Designing a minibinder against Paracoccus phenylpropionate dioxygenase

The target is phenylpropionate dioxygenase from Paracoccus, possibly a single domain of it: MTPEEITDFVYDEAWMLDQGQYHDWLDLWLPDAIYWMPLNWNQQDPINETSLLYEDNFMLRLRVERLHGARTFSQKPKSRCHHLLNRPRIEEISDDEARAVTQMHYIETRLDEQMLLALTVRHHLKRVEGRIMIAGKRVDILNCDAAFGNIQLLP

The starting binder is: QISKWIRKIIEFIIKIIKKIRKALEKLVDFLEKKEEKLEKKRKKGKDEDVEEDLEAIEFMLKIIYKISRILLHIILILEKILKQQ

The predicted pose of the binder on its target:
Amino acid sequence: MTPEEITDFVYDEAWMLDQGQYHDWLDLWLPDAIYWMPLNWNQQDPINETSLLYEDNFMLRLRVERLHGARTFSQKPKSRCHHLLNRPRIEEISDDEARAVTQMHYIETRLDEQMLLALTVRHHLKRVEGRIMIAGKRVDILNCDAAFGNIQLLP
Amino acid sequence: QISKWIRKIIEFIIKIIKKIRKALEKLVDFLEKKEEKLEKKRKKGKDEDVEEDLEAIEFMLKIIYKISRILLHIILILEKILKQQ
Repeated sequence: MTPEEITDFVYDEAWMLDQGQYHDWLDLWLPDAIYWMPLNWNQQDPINETSLLYEDNFMLRLRVERLHGARTFSQKPKSRCHHLLNRPRIEEISDDEARAVTQMHYIETRLDEQMLLALTVRHHLKRVEGRIMIAGKRVDILNCDAAFGNIQLLP
Repeated sequence: QISKWIRKIIEFIIKIIKKIRKALEKLVDFLEKKEEKLEKKRKKGKDEDVEEDLEAIEFMLKIIYKISRILLHIILILEKILKQQ
């Protein structure tokens, strides 16, 4: 991978999420990849402490299907989100694997309520059959131990 | 330091749990297809019980999500036990 490919991937992922392109986003994920949002920013593994989110491919698919689901027009107004990202910092890079860290501001809004989160997002990326795919994603929230609202979408 | 036969039992339990999660995946596919058909009926104004059925499907999907999360956590614990040896 090149630094440009990694940067474009991270920006394109955030764009897909902001545009509600959740099935396109889901296709970025390797089957064994984990989306992890730990409760504490320094948490080393998901076993001994509660996570805000710890989801494999099946659970991400279920979450996406509920965001896309058939009850959209007959239910409460949907949440919307916006990611504002810094340039990813590349920690590791090879021909077919990379690890990057991106600082983000994430806004989620529904009706008159809004929530701003400061995130440090860690991507583990692999090239498989010419495509860059997510092998893992970790989202650390600056004030994760005193979260003020419910996250309804996908940071 | 668990014995060899206990290790085999743990591996068998993990295999069963993964099969259960696969069956839940298929159940989700079925429920989502059913939900899609019910939404079409609602748009046509047919079948007065459509809203109750849609609410039941949503509830079942929430339960399946919670079960799937618990099962994933159990797999992580069991795999950690296997690695400690």

Nothing here comes from an assay: all structures and effects on binding are a model's predictions.

Here's what R21Y, L61T and I77L do to the starting binder: they sharply lower predicted affinity. Originally, binder Arg21 forms a salt bridge with target Asp56, binder Leu61 rests against target Arg66, and binder Ile77 grazes target Ile47. The variant cannot be placed reliably on the target, so there are no new contacts to explain the drop. The starting sequence remains the working design.

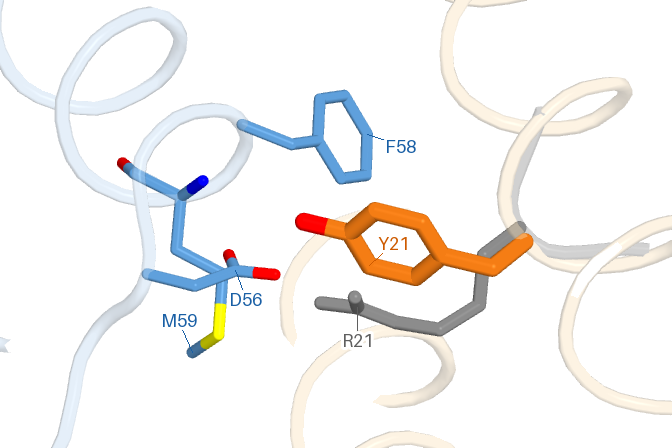
R21Y, overlaid on the earlier pose near target Asp56, Phe58 and Met59, with the old side chain gray, the new one orange and target residues blue. In every panel, a dashed line is a polar contact in that particular model; only those that persist from model to model count as bonds in the text.

E32I, L61F and I77L appear to improve predicted binding. Binder Glu32 sat beside target Glu65, acid against acid, and isoleucine keeps the contact without that repulsion. The binder's new Phe61 lies against target Leu62, a natural hydrophobic partner, while its Leu77 still only brushes target Ile47. Either of the first two could explain the gain. All three replacements enter the working design.

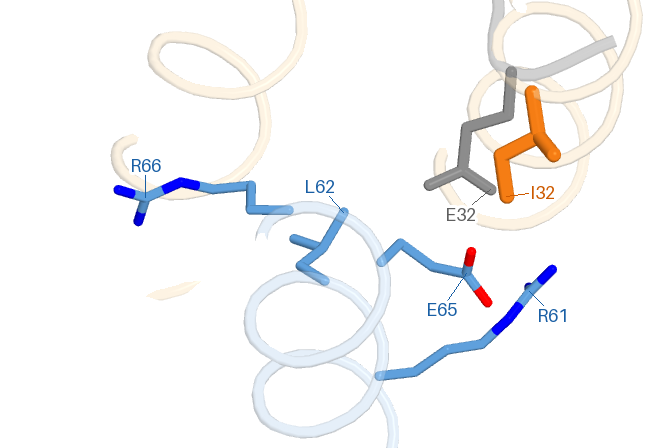
E32I beside target Leu62 and Glu65.

Predicted affinity after E58D and S68A stands above that of the working design. Binder Asp58 keeps the salt bridge to target Arg66, and binder Ala68 meets target Phe58 as serine did. The unchanged contacts don't explain the gain, though alanine favors a helix and avoids burying a hydroxyl against a ring. Both are carried forward.

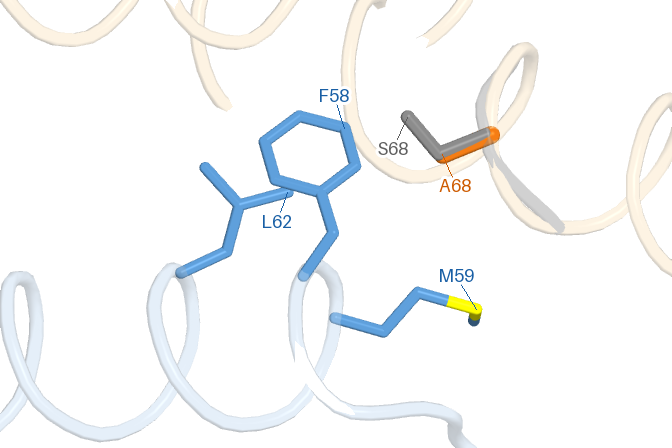
S68A near target Phe58 and Met59.

For the R21Y, E25Q and R69D variant, the interface is predicted to bind about as before. Binder Tyr21 trades the salt bridge for a hydrogen bond to target Asp56 and also leans on target Phe58. Binder Gln25 and Asp69 still touch target Phe58 and Met59, respectively. Tyrosine at 21 is therefore tolerable in this setting, but none of the three is kept.

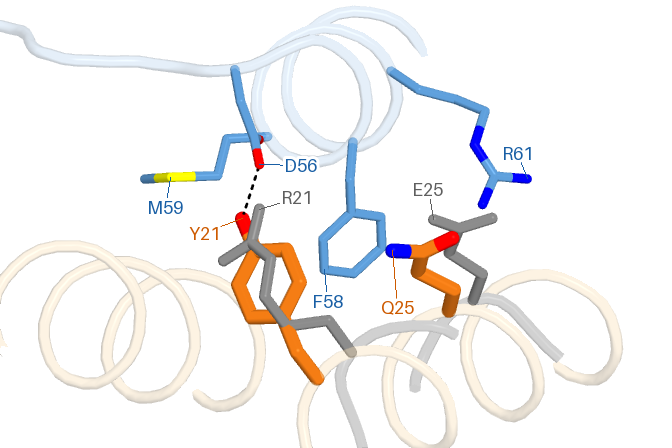
R21Y and E25Q near target Asp56 and Phe58.

With E25R and L72F, the binder is expected to bind the target about as readily as before. Binder Arg25 stays against target Phe58 despite the reversed charge. Binder Leu72 touched target Tyr54 and Asp56, and the larger phenylalanine also reaches Ile34 and Met59. The broader contact brings no net gain in this pairing, so the working design stands.

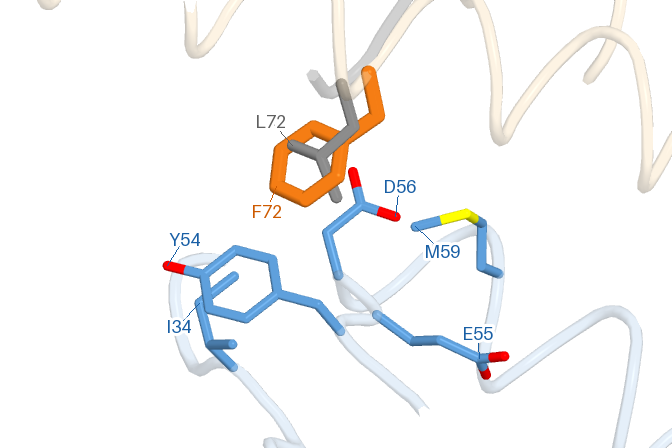
L72F among target Ile34, Tyr54, Asp56 and Met59.

Here's what E25L, V28A and E35Q do: they lower predicted affinity. Binder Leu25 adds contact with target Arg61, but Ala28 hardly reaches target Phe58 and Leu62, which valine covered. Binder Gln35 gives up a salt bridge to target Arg66 and rests on Phe73. Thinner hydrophobic packing is a plausible cause, and the set is dropped.

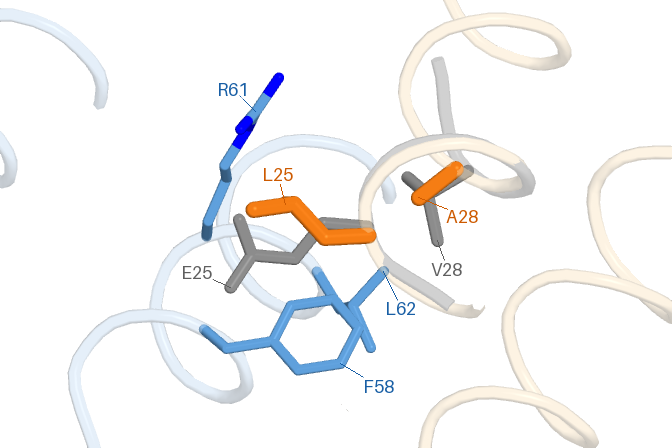
E25L and V28A near target Phe58, Arg61 and Leu62.

R21W and I32Y appear to impair predicted binding severely. Binder Trp21 spreads across target Asp56, Phe58 and Met59 without a salt bridge, while binder Tyr32 stays against target Glu65. Binder Leu24 loses target Phe58, and binder Asp29 loses its salt bridge to target Arg61. The large rings may displace the first helix, and neither is kept.

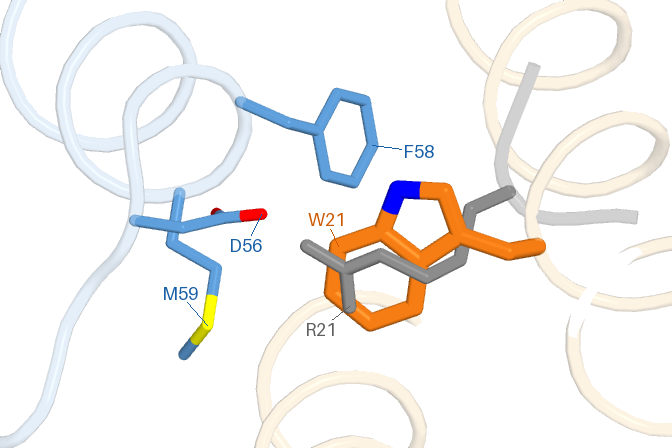
R21W near target Asp56, Phe58 and Met59.

Predicted affinity after D58R, Y65D and L72R stands far below that of the working design. Binder Arg58 can no longer pair with target Arg66 and touches Phe73 instead. Binder Tyr65 hydrogen-bonded to target Glu55 and covered Met59 and Leu62, whereas aspartate retains only Leu62. Binder Arg72 leaves target Tyr54 and Asp56 for Met59. Charges on this largely hydrophobic patch are probably costly, as is the lost salt bridge. All are discarded.

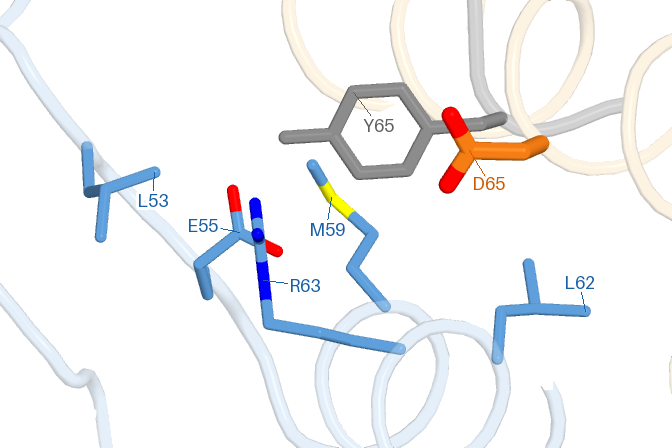
Y65D near target Glu55, Met59 and Leu62.

For the E39Q and L77M variant, the interface is predicted to bind much the same. Binder Gln39 lies against target Phe73 as glutamate did, suggesting that contact needs no charge. Binder Met77, like leucine, only skims target Ile47. The working design is unchanged.

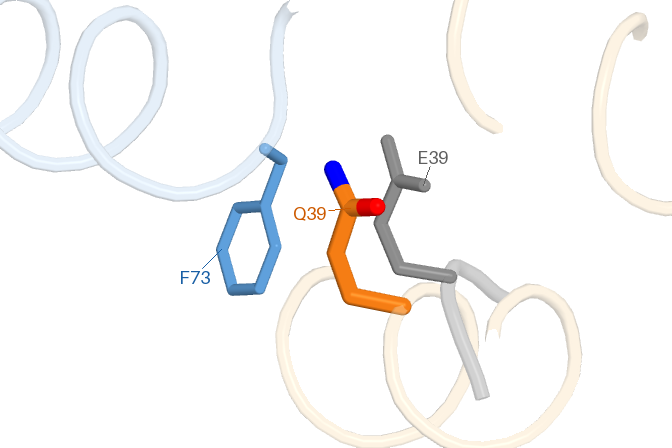
E39Q beside target Phe73.

With R21K, A68M and R69S, the binder is expected to bind far less readily. Binder Lys21 preserves the salt bridge to target Asp56, while Ser69 nearly loses the contact arginine made with target Met59. Binder Met68 reaches both Phe58 and Met59 on the target, but binder Leu24 and Val28 lose target Phe58 and Leu62, respectively. Methionine may be wedging the surfaces apart. None is kept.

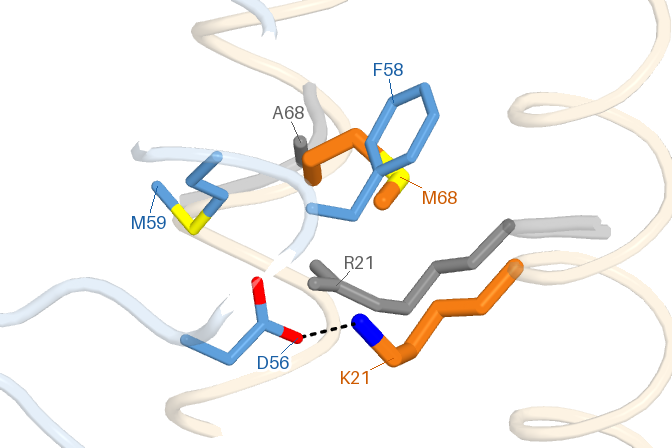
A68M and R21K near target Asp56, Phe58 and Met59.

Here's what E25F, I64E and L76V do: they greatly lower predicted affinity. Binder Phe25 adds contact with target Arg61, but Glu64 loses isoleucine's hold on target Phe58 and merely grazes Leu62. The shorter binder Val76 keeps target Ile47 and loses Tyr54. Weakening both hydrophobic patches could account for the fall, and the set is discarded.

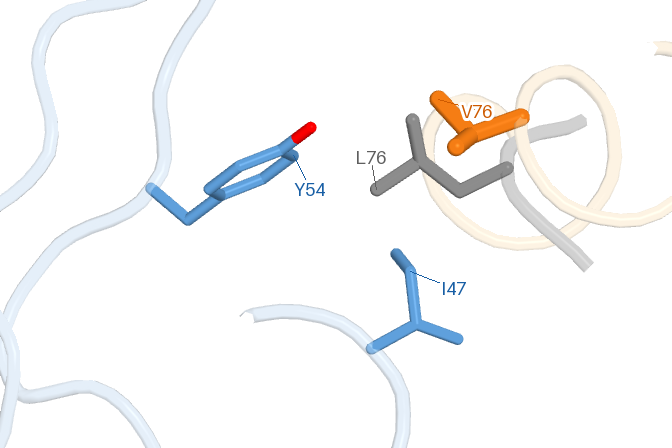
L76V beside target Ile47 and Tyr54.

E25I and A68F appear to impair predicted binding badly. Binder Ile25 still meets target Phe58, and binder Phe68 extends to target Met59. As in the design with methionine at 68, binder Leu24 comes away from target Phe58. That repetition suggests there is little room at 68, though neither bulky residue is tested alone. The working design stays.

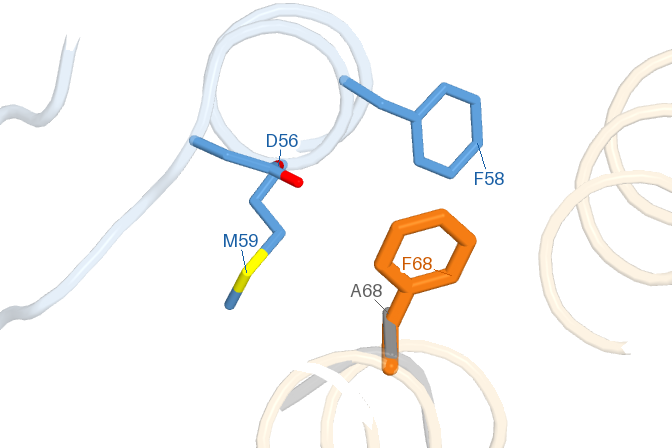
A68F near target Phe58 and Met59.

Predicted affinity after E25Q, D29E and K80R stands roughly level with that of the working design. Binder Gln25 remains on target Phe58, and binder Glu29 keeps the salt bridge to target Arg61. Binder Arg80, like lysine, pairs with target Asp45 and lies along Ile47. These charge pairs seem to tolerate a change of side chain, but nothing is carried forward.

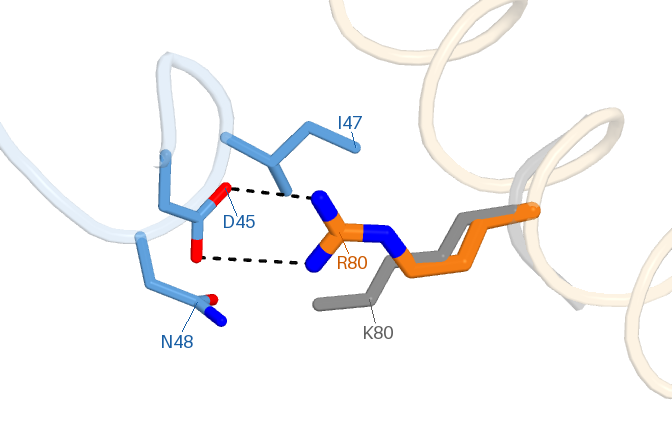
K80R near target Asp45 and Ile47.

For the L24E and E35Q variant, the interface is predicted to bind about equally well. Binder Glu24 still touches target Phe58, presumably through its carbon stem. Binder Gln35 again exchanges the salt bridge with target Arg66 for contact with Phe73. That bridge looks dispensable, which points toward E25L or V28A in the earlier loss. Neither replacement is adopted.

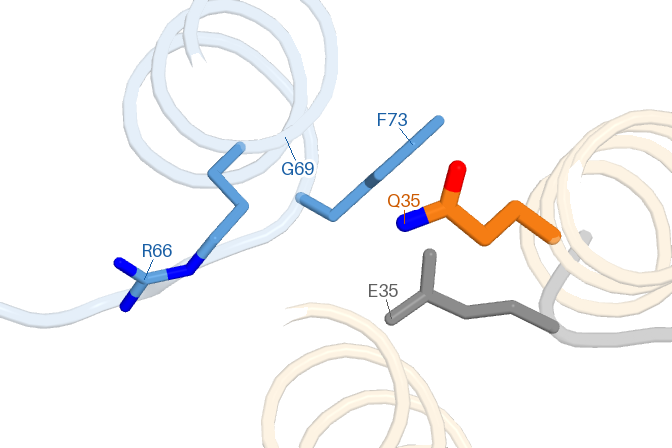
E35Q near target Arg66 and Phe73.

With L24V and E25Y, the binder is expected to bind much less readily. Both binder positions still touch target Phe58, and Tyr25 adds target Arg61, so the contacts don't explain the drop. Valine is less comfortable in a helix than leucine, and every design with a hydrophobic or aromatic residue at 25 has lost ground, though always alongside other replacements. Both are dropped.

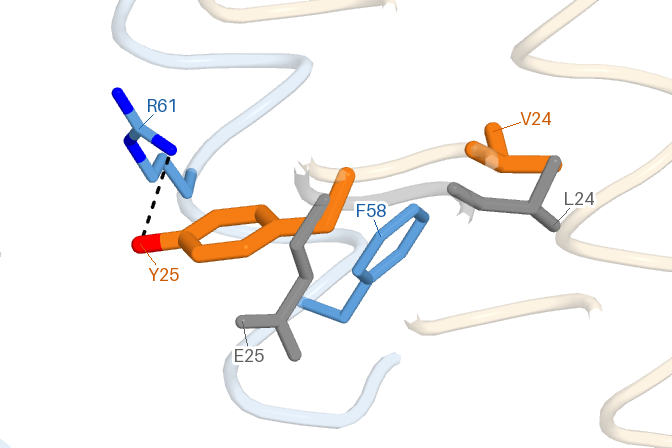
E25Y and L24V near target Phe58 and Arg61.

Here's what E25Q, D58N and R69A do: they leave predicted affinity about unchanged. Binder Gln25 stays on target Phe58, and Asn58 holds target Arg66 with a hydrogen bond in place of the salt bridge. Binder Ala69 scarcely reaches target Met59. A short residue at 69 seems affordable, which makes A68M a likelier culprit than R69S earlier. The working design stands.

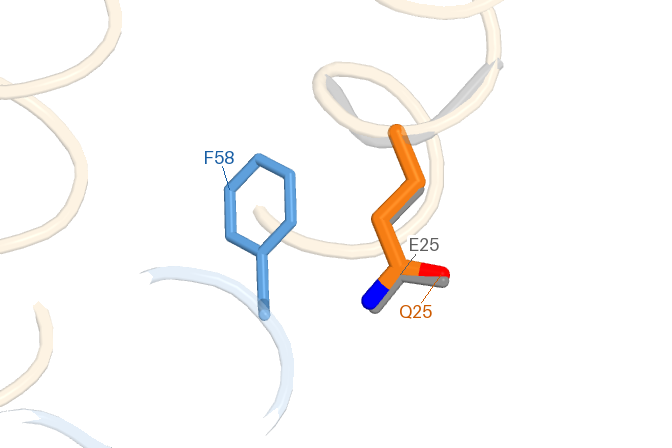
E25Q beside target Phe58.

E51R and L72F appear to improve predicted binding. Binder Glu51 had no consistent partner, whereas arginine reaches target Gln75. Binder Phe72 again adds target Ile34 and Met59 to Tyr54 and Asp56. Binder Arg42 gains a hydrogen bond to the backbone of target Thr72, while binder Glu35 leaves target Arg66 for Phe73, near the like-charged Glu65. L72F made no difference alongside E25R, so the gain may come from Arg51 or the combination. Both join the working design.

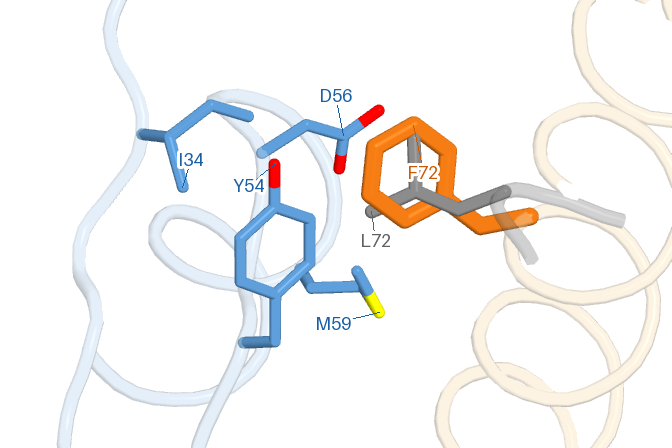
L72F against target Ile34, Tyr54, Asp56 and Met59.

Predicted affinity after K62Y and Y65R stands below that of the working design. Binder Lys62 lay along target Arg66, but tyrosine finds no lasting partner. Binder Arg65 forms a salt bridge with target Glu55, yet loses Met59 and brings positive charge close to Arg63. Tyrosine probably suits 65 because it can hydrogen-bond to both charged neighbors while covering the hydrophobic ones. Neither replacement is kept.

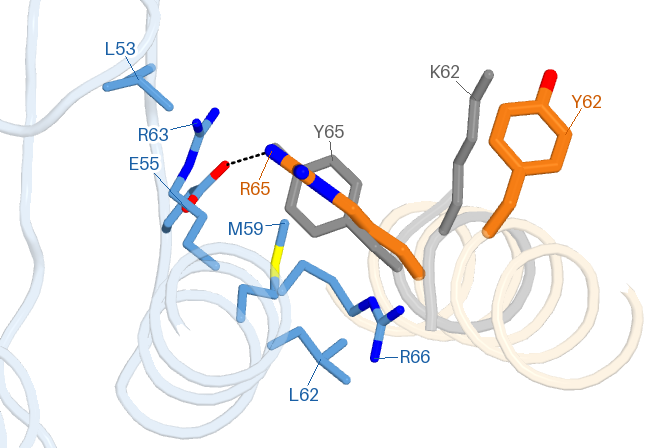
Y65R and K62Y near target Glu55, Met59, Arg63 and Arg66.

The best design overall carries E32I, E51R, E58D, L61F, S68A, L72F and I77L. It has a confidently modelled interface and is predicted to bind far better than the start: QISKWIRKIIEFIIKIIKKIRKALEKLVDFLIKKEEKLEKKRKKGKDEDVREDLEAIDFMFKIIYKIARILFHIILLLEKILKQQ

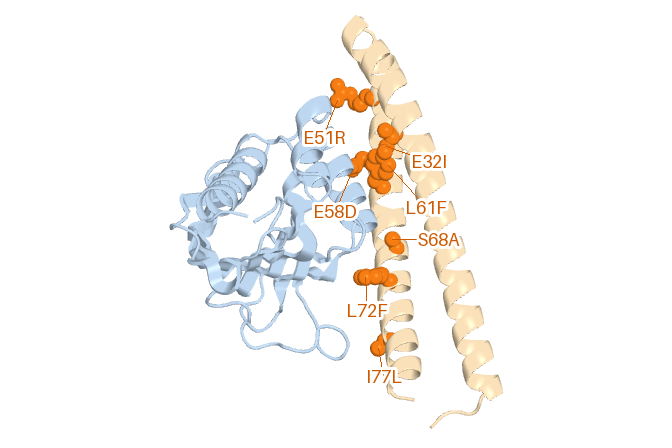
The final complex, with the target pale blue, the binder pale orange and side chains that differ from the start as orange spheres.

The predictions favor a close hydrophobic fit over target Phe58, Met59 and Leu62. On the binder, that means valine at 28, phenylalanine at 61, isoleucine at 64, a small alanine at 68, and tyrosine at 65, which also hydrogen-bonds to target Glu55 and Arg63. Binder Phe72 and Leu76 extend the cover to target Ile34, Ile47 and Tyr54.

Around that core, the favored design pairs binder Arg21 with target Asp56, Asp29 with target Arg61, Asp58 with target Arg66 and Lys80 with target Asp45. It sets an uncharged Ile32 beside target Glu65 and reaches target Gln75 with Arg51. Binder positions 35, 39, 69 and 77 look forgiving, and 25 fares best when polar.

Since replacements always came in groups, the cautions are inferences. The predictions argue against bulk at binder position 68, charge at 64, 65 or 72, shrinking 28 or 76, hydrophobic residues at 25, and combining large rings at 21 and 32. A bigger side chain often touches more of this target without improving predicted binding, so check that its neighbors keep their own contacts.